User: The target is the Mis18 domain of Mis18-alpha from Otolemur garnettii. Its site combines largely hydrophobic strands with a neighboring polar, acidic stretch, and the binder is an antibody Fv.

Target sequence: PLVFLCSGCRRPLGDSLSWVTNQEDTNCILLRSVSCNVSVDKEQKLSKREKENGCILETLYCAGCSLNLGYVYRCTPRDLDSKRDLFCLSVEAIESYIL

Starting binder: VH: EVQLVESGGGLVQPGGSLRLSCAASGFDFVLYLMNWVRQAPGKGLEWVGQITNSLYDYTTHYAESVKGRFTISRDDSKNSLYLQMNSLKTEDTAVYYCARSLIVKRSGFSYWGQGTTVTVSS VL: DIVMTQTPLSLSVTPGQPASISCKSSQSLLDSDGKTLLNWVLQKPGQSPQRLIYELSNRASGVPDRFSGSGSGTDFTLKISRVEAEDVGVYYCMQTLDGSTFGQGTKLEIK

Predicted structure:
């Protein structure tokens, strides 16, 4: 099992029990849930990525150090419904630790 | 920033053994799957094998040409990848690269090291 | 094993002109999830290989948009819309459906 820490301040953000898959084109891991150290900016943004046309995102940041962690999928078109409410944590924003 | 540095290459006689290392830095090694790829002098690239990470239960997969002779391992506490090569043949002479991937089969290799040279010659 | 065959094996191009490299696989590279597992790798002279294109048509980070990948079934093409001096090197197609196999490589040179 892995724990995922914020690369900025090392607060725990989640663990591999919530891991769904990795996503190469966004360079992220997808988790079903995150810890209370992940804050969500409620300002919704339309995805600029062609493959995610129609997706509405909310930005994630570390509650401890404000590092941008990635985003969460809030609204998805039908063919992307499997991503709805999944947390996309940037590989560059995390450090992974074996429990 | 991202670095993969191979070492341990050298001259070895046929039938001998050699252990290559790949030191990783500048990225979260534990999250990545790791591959070995080789390139014989004047020839193209040949995949040697892959080791996954803890998310995929550290499974390994090898090219048929090296199966049974080569063993891939990793040490996540040292951010290091290894290739144990036994029963070496002259056709194993090559530059050996380590390379990372994030997904088992879909994404190719996102970063490659500079290589280490293995020469198998009597 | 999945065999990857590239043509041409050598290509000489005037700067500013387009280039096209073909790659054929011995079987379909379409995975059960609908993705085509064909990649392109560039090895510049004296350098390590670098990822260029993955999953048929996705450019790797930092790869200029003059590079594009396309194809279907068993026939694939890498196109460079306007060749520049920095594009010299050997281009490999690579499948990742079952292990990995590379084409023989295509050497691109400037006239």
């Amino acid at each position: 099992p892995l724990v995922f820490l914020c690369s900025g301040c090392r607060r725990p953000l989640g663990d591999s029990l919530s891991w769904v898959t990795n996503q190469e084109d966004t360079n992220c891991i997808l988790l079903r849930s995150v810890s209370c150290n992940v804050s969500v900016d409620k300002e919704q943004k339309l995805s600029k990525r062609e493959k995610e046309n129609g997706c509405i995102l909310e930005t994630l940041y570390c509650a401890g150090c404000s590092l941008n962690l990635g985003y969460v999928y809030r609204c998805t078109p039908r063919d992307l419904d499997s991503k709805r409410d999944l947390f996309c944590l940037s590989v560059e924003a995390i450090e992974s630790y074996i429990l | 920033e991202v670095q993969l540095v191979e070492s341990g290459g050298g001259l070895v006689q046929p039938g001998g053994s050699l252990r290559l290392s790949c030191a990783a830095s500048g990225f979260d090694f534990v999250l990545y799957l790791m591959n070995w790829v080789r390139q014989a002098p004047g020839k193209g690239l040949e995949w040697v094998g892959q080791i996954t990470n803890s998310l995929y239960d550290y499974t390994t997969h090898y090219a048929e040409s090296v199966k049974g002779r080569f063993t891939i391992s990793r040490d996540d506490s040292k951010n290091s990848l290894y290739l144990q090569m036994n029963s070496l043949k002259t056709e194993d002479t090559a530059v050996y690269y380590c390379a990372r991937s994030l997904i088992v089969k879909r994404s190719g290799f996102s970063y490659w090291g500079q290589g280490t040279t293995v020469t198998v010659s009597s | 094993d999945i065999v990857m065959t590239q043509t041409p094996l050598s290509l000489s191009v005037t700067p500013g002109q387009p280039a096209s490299i073909s790659c054929k696989s011995s079987q379909s590279l379409l995975d059960s999830d609908g993705k085509t597992l064909l990649n392109w790798v560039l090895q510049k002279p004296g350098q390590s290989p670098q990822r260029l294109i993955y999953e048929l048509s996705n450019r790797a980070s930092g790869v200029p948009d003059r590079f594009s990948g396309s194809g279907s079934g068993t026939d694939f093409t890498l196109k460079i819309s306007r060749v520049e001096a920095e594009d010299v090197g050997v281009y490999y197609c690579m499948q990742t459906l079952d292990g990995s196999t590379f084409g023989q490589g295509t050497k691109l040179e400037i006239k």

How should I read the comparisons?

Expert: All structures and binding outcomes here are computed predictions, not experimental measurements. Each variant is compared with the parent sequence, meaning the best design so far. Numbering runs sequentially along each chain.

User: Heavy-chain Leu31, in CDR-H1, rests against target Ile29, Val91, Ile94 and Ser96. If the binder carries Leu31Val, does binding get stronger?

Expert: No, it is predicted to weaken. Of those partners, valine keeps only Val91. Heavy-chain Tyr32 and Leu102 gain hydrogen bonds while light-chain Asn58 loses one. Valine is probably too short to span this hydrophobic patch.

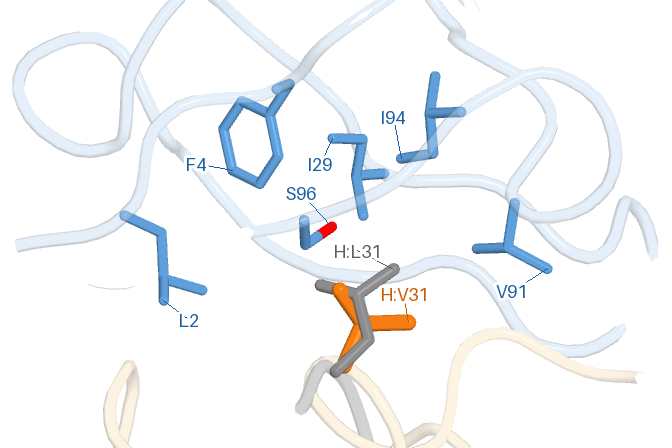
Heavy-chain Leu31Val is shown with the old side chain gray, the new one orange, and target residues including Ile29, Val91 and Ile94 blue. These views use one predicted model apiece and draw its polar contacts as dashes; some don't hold up in repeat predictions, and the text doesn't count them.

User: How does heavy-chain Leu31Asn, at that same patch, change binding?

Expert: It sharply erodes predicted binding, and the binder has no reliable placement. Asparagine is close to leucine in size, so its polar amide is the likely problem among nonpolar neighbors.

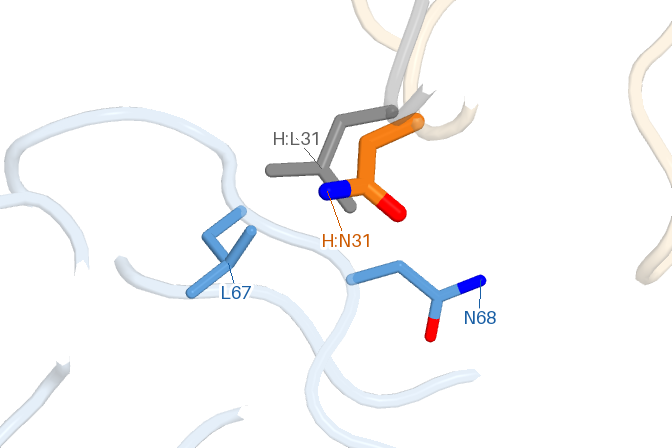
Heavy-chain Leu31Asn is shown with target Leu67 and Asn68, the old binder overlaid on the new pose.

User: Heavy-chain Ser107, in CDR-H3, touches and hydrogen-bonds to target Glu24. Is Ser107Gly an affinity-maturing change?

Expert: Yes, predicted affinity rises greatly, and this becomes the parent sequence. Glycine only grazes Glu24, so contacts don't explain the gain. Its small size or backbone freedom may let the loop settle more comfortably.

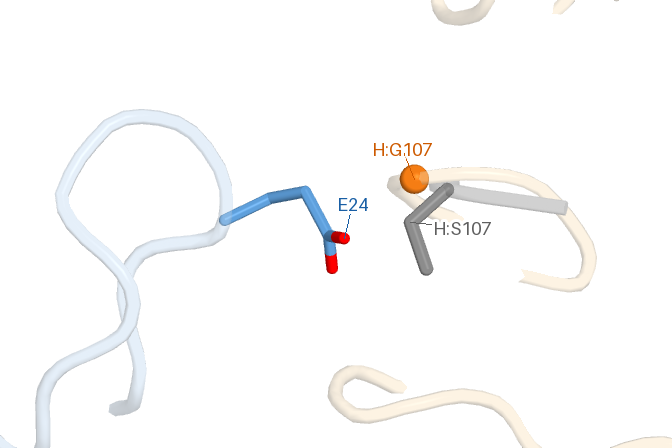
Heavy-chain Ser107Gly is shown beside target Glu24.

User: Heavy-chain Asp28, in CDR-H1, lies against target Glu95 and Ser96, hydrogen-bonding to the serine's backbone and side chain. Would you keep the Asp28His variant or drop it?

Expert: Drop it; modelled binding suffers badly. No dependable complex emerges. A bulkier, mostly neutral ring probably cannot reproduce the hydrogen bonds that a compact carboxylate accepts.

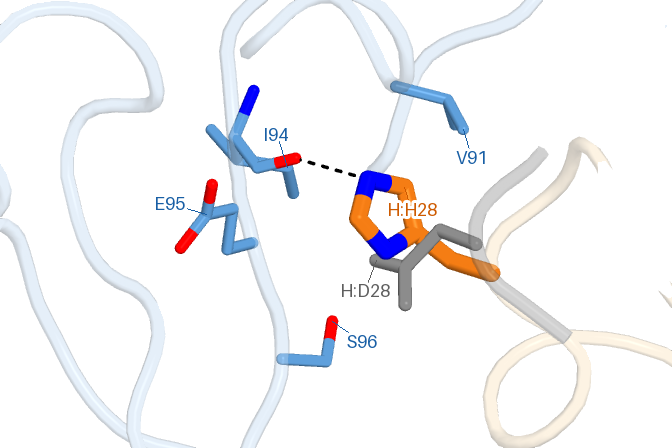
Heavy-chain Asp28His is shown with target Val91, Ile94, Glu95 and Ser96.

User: Heavy-chain Asp28Val, Leu31Ser and Gly107Arg replace residues facing target Ser96, the hydrophobic patch and Glu24, respectively. Together, do they strengthen binding?

Expert: No, it is expected to be far weaker, and the binder's position is uncertain. Removing both a hydrogen-bond acceptor and a hydrophobic side chain plausibly hurts, but this variant cannot apportion the loss.

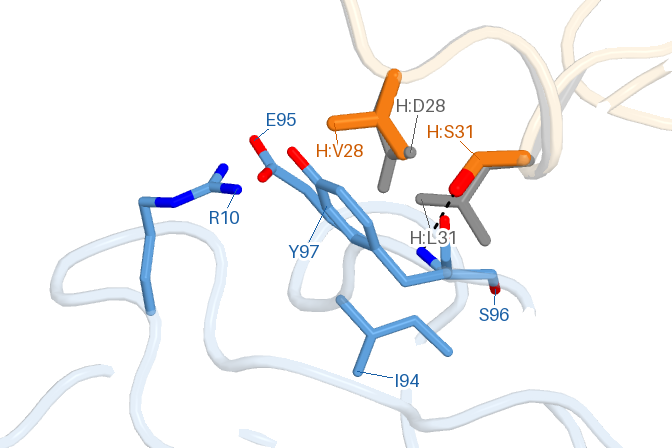
Heavy-chain Leu31Ser and Asp28Val are shown with target Arg10 and Ile94 through Tyr97, the old binder overlaid on the new pose.

User: Heavy-chain Val30, in CDR-H1, sits against target Leu2 and Ile98. Briefly, what does Val30Gln do to binding?

Expert: It erodes computed binding severely, leaving no trustworthy contacts to read. A longer, polar side chain probably fits poorly beside these aliphatic residues.

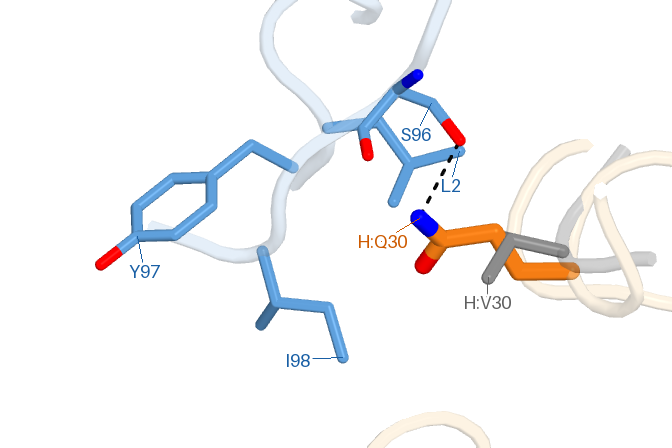
Heavy-chain Val30Gln is shown with target Leu2, Ser96, Tyr97 and Ile98.

User: Heavy-chain Ser54, in CDR-H2, just brushes target Leu2. Does Ser54Tyr mature affinity?

Expert: Yes, predicted affinity improves slightly, and the edit joins the parent sequence. Tyrosine reaches target Pro1, Leu2 and Ile98, probably covering nonpolar surface that serine leaves open.

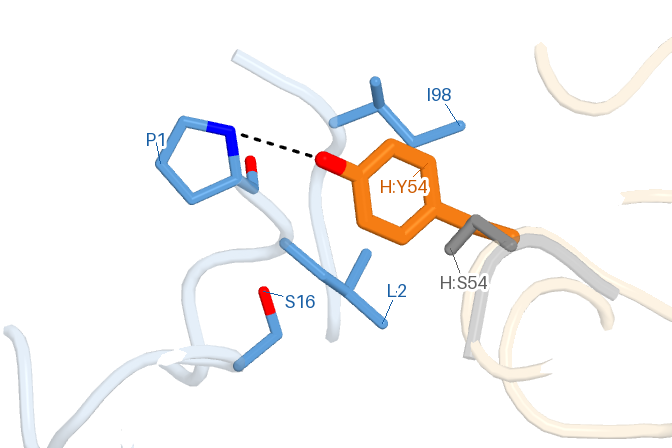
Heavy-chain Ser54Tyr is shown with target Pro1, Leu2, Ser16 and Ile98.

User: Heavy-chain Leu31 contacts target Ile29, Val91, Ile94 and Ser96 in this parent sequence. Keep or drop Leu31Ile?

Expert: Drop it; predicted binding suffers. Isoleucine retains only Ile29, and heavy-chain Val30 loses target Leu2 and Ile98, although contacts form with target Asn27. Leucine and isoleucine are isomers, which points to shape: branching next to the backbone, as in valine, seems to suit this patch poorly.

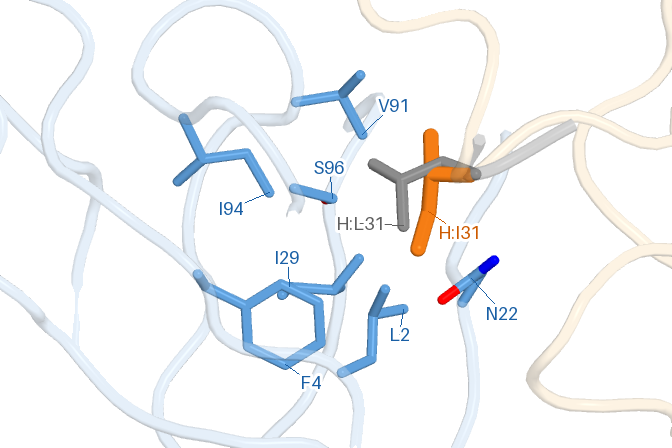
Heavy-chain Leu31Ile is shown with target residues including Ile29, Val91, Ile94 and Ser96.

User: Heavy-chain Leu102, in CDR-H3, touches target Asn22 and Val91, and its backbone hydrogen-bonds to Asn22. Would Leu102Phe make binding stronger?

Expert: No, modelled binding weakens greatly. The ring meets target Asn22 and Glu24, but the hydrogen bond and Val91 contact disappear. Heavy-chain Leu31 also loses target Ile29 and Ile94. With its present neighbors, the larger ring may pull CDR-H1 off its patch.

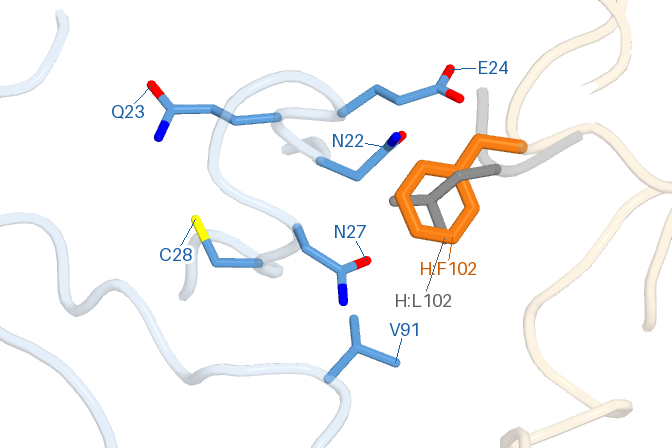
Heavy-chain Leu102Phe is shown with target residues including Asn22, Glu24 and Val91.

User: Heavy-chain Ile103, in CDR-H3, lies along target Asn22, Gln23 and Glu24. How does binding change with Ile103Lys plus heavy-chain Asp28Leu and Leu31Met, at target Ser96 and the hydrophobic patch?

Expert: Predicted binding erodes steeply, and the binder shifts. Heavy-chain Leu28 meets target Val91 and Ile94, giving up the Ser96 hydrogen bonds. Heavy-chain Met31 touches target Asn22, Ile29 and Val91, while heavy-chain Lys103 hydrogen-bonds to target Thr21. Losing the Ser96 anchor may permit the slide, though no edit is isolated.

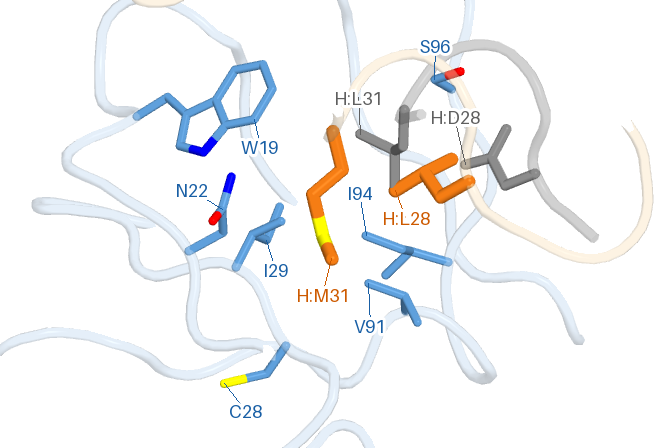
Heavy-chain Leu31Met and Asp28Leu are shown with target residues including Asn22, Ile29, Val91 and Ile94.

User: Heavy-chain Asp28Lys, Val30Gln and Tyr54Leu replace residues that together cover target Pro1, Leu2, Glu95, Ser96 and Ile98. Is this combination affinity-maturing?

Expert: No, computed affinity falls heavily, with no credible bound arrangement. Val30Gln is already damaging alone, and lysine cannot accept aspartate's hydrogen bonds, so both are plausible causes. The effect of Tyr54Leu cannot be separated.

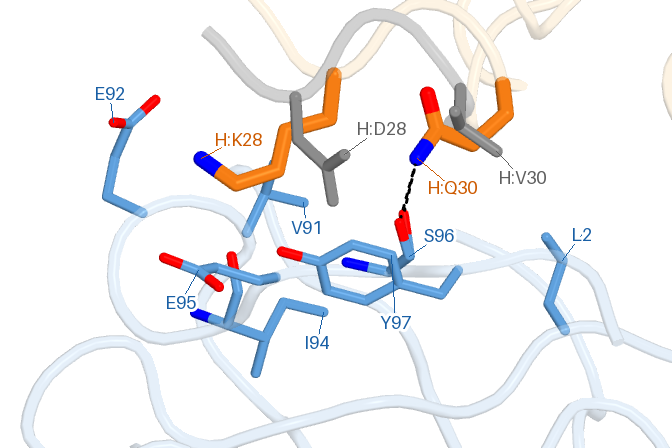
Heavy-chain Asp28Lys and Val30Gln are shown with target residues including Leu2, Glu95 and Ser96.

User: Would you keep heavy-chain Ile103Trp, replacing the isoleucine along target Asn22, Gln23 and Glu24?

Expert: Drop it; binding is expected to suffer. Tryptophan keeps those partners and adds a hydrogen bond to the Asn22 backbone. However, heavy-chain Leu31 loses target Ile94 and Ser96, and heavy-chain Asp76 loses target Ile98. Accommodating the bulk seems to cost packing elsewhere.

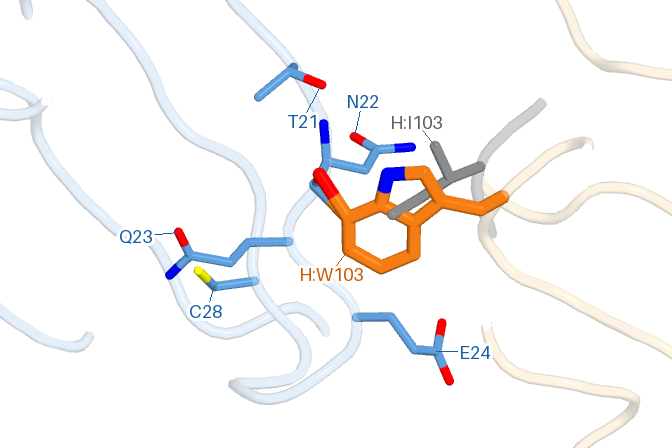
Heavy-chain Ile103Trp is shown with target Thr21 through Glu24 and Cys28.

User: Heavy-chain Gly107 hardly reaches target Glu24. If the binder carries Gly107Arg alone, does binding get stronger?

Expert: No, it is predicted to weaken drastically. Arginine touches target Glu24 and forms a salt bridge with Asp25, but also approaches the target's positive Lys51. Heavy-chain Asp28 and Val30 lose some packing. Repulsion and crowding may outweigh the salt bridge.

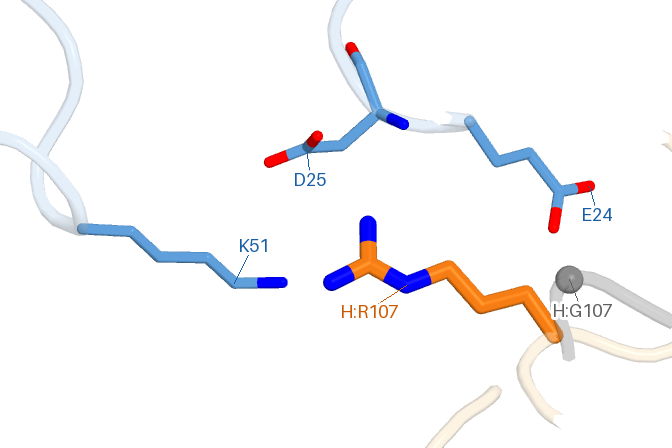
Heavy-chain Gly107Arg is shown with target Glu24, Asp25 and Lys51.

User: Heavy-chain Asp28 holds target Ser96, heavy-chain Tyr32 touches target Val91, and heavy-chain Leu102 meets target Asn22 and Val91. What do Asp28His, Tyr32Phe and Leu102Thr do together?

Expert: They greatly erode modelled binding, and the binder cannot be placed with confidence. Asp28His could account for this, given its effect alone, so little follows about the other edits.

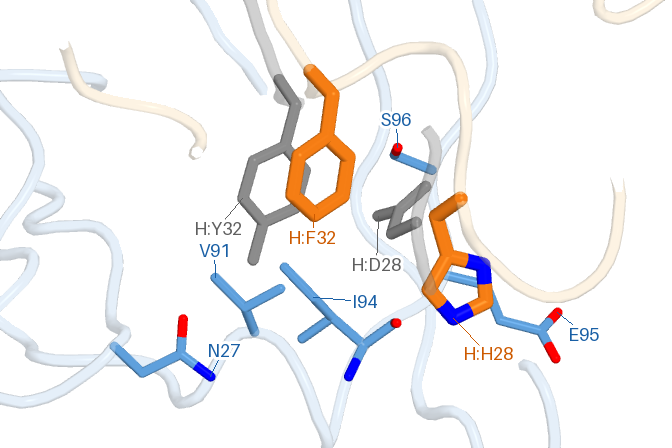
Heavy-chain Asp28His and Tyr32Phe are shown with target residues including Asn27, Val91 and Ser96.

User: Heavy-chain Tyr54 covers target Pro1, Leu2 and Ile98, while heavy-chain Leu102 and Ile103 span target Asn22 through Glu24 and Val91. Do Tyr54Leu, Leu102Phe and Ile103Thr together mature affinity?

Expert: Yes, predicted affinity improves, and all three enter the parent sequence. Heavy-chain Leu54 keeps target Pro1 and Ile98. Heavy-chain Phe102 retains the backbone hydrogen bond to target Asn22 and also contacts Gln23, Glu24, Asn27, Cys28 and Val91, while heavy-chain Thr103 touches only Asn22. Since Leu102Phe alone does poorly, context matters. The smaller threonine may make room for the ring, but no variant isolates that effect.

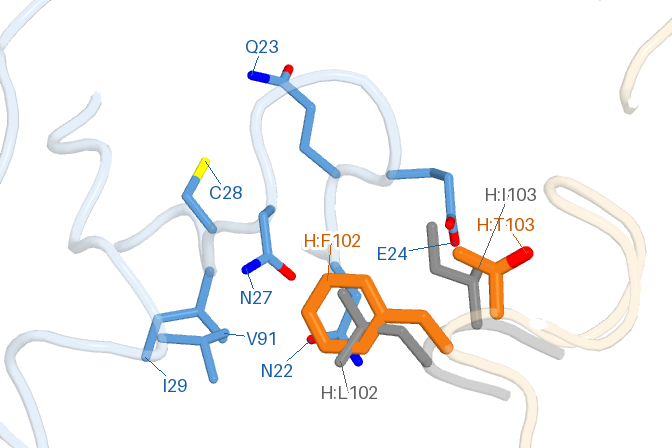
Heavy-chain Leu102Phe and Ile103Thr are shown with target residues including Asn22, Asn27, Cys28 and Val91.

User: Which design is best overall?

Expert: The one carrying heavy-chain Ser54Leu, Leu102Phe, Ile103Thr and Ser107Gly. It is predicted to bind far better than the start, with a confidently modelled interface.

Final binder: VH: EVQLVESGGGLVQPGGSLRLSCAASGFDFVLYLMNWVRQAPGKGLEWVGQITNLLYDYTTHYAESVKGRFTISRDDSKNSLYLQMNSLKTEDTAVYYCARSFTVKRGGFSYWGQGTTVTVSS VL: DIVMTQTPLSLSVTPGQPASISCKSSQSLLDSDGKTLLNWVLQKPGQSPQRLIYELSNRASGVPDRFSGSGSGTDFTLKISRVEAEDVGVYYCMQTLDGSTFGQGTKLEIK

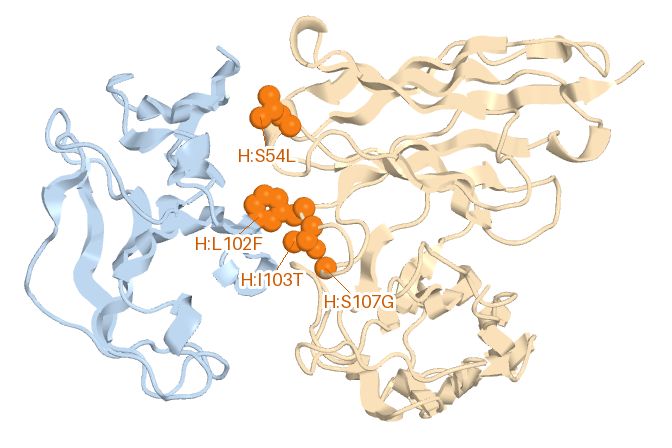
The whole final complex is shown with the target pale blue, the binder pale orange, and side chains that differ from the start as orange spheres.

User: What does this target want from a binder?

Expert: The predictions favor a precisely fitted CDR-H1: heavy-chain Asp28 accepting hydrogen bonds from target Ser96, a small nonpolar heavy-chain Val30 against target Leu2, and heavy-chain Leu31 reaching target Val91 and Ile94. At heavy-chain position 54, they lean toward a larger hydrophobic side chain covering target Pro1 and Ile98.

In CDR-H3, they favor heavy-chain Gly107, and Phe102 beside target Asn22 when heavy-chain Thr103 and Leu54 accompany it. Heavy-chain Leu55 and Tyr56 against target Trp19, and the salt bridge from light-chain Arg51 to target Glu24, also belong to the modelled interface, though no variant tests them.

The predictions disfavor replacing heavy-chain Asp28, polar side chains at heavy-chain positions 30 and 31, branching near the backbone at 31, and bulk at 103 or 107. They also warn against gaining a local hydrogen bond or salt bridge at the expense of CDR-H1 packing.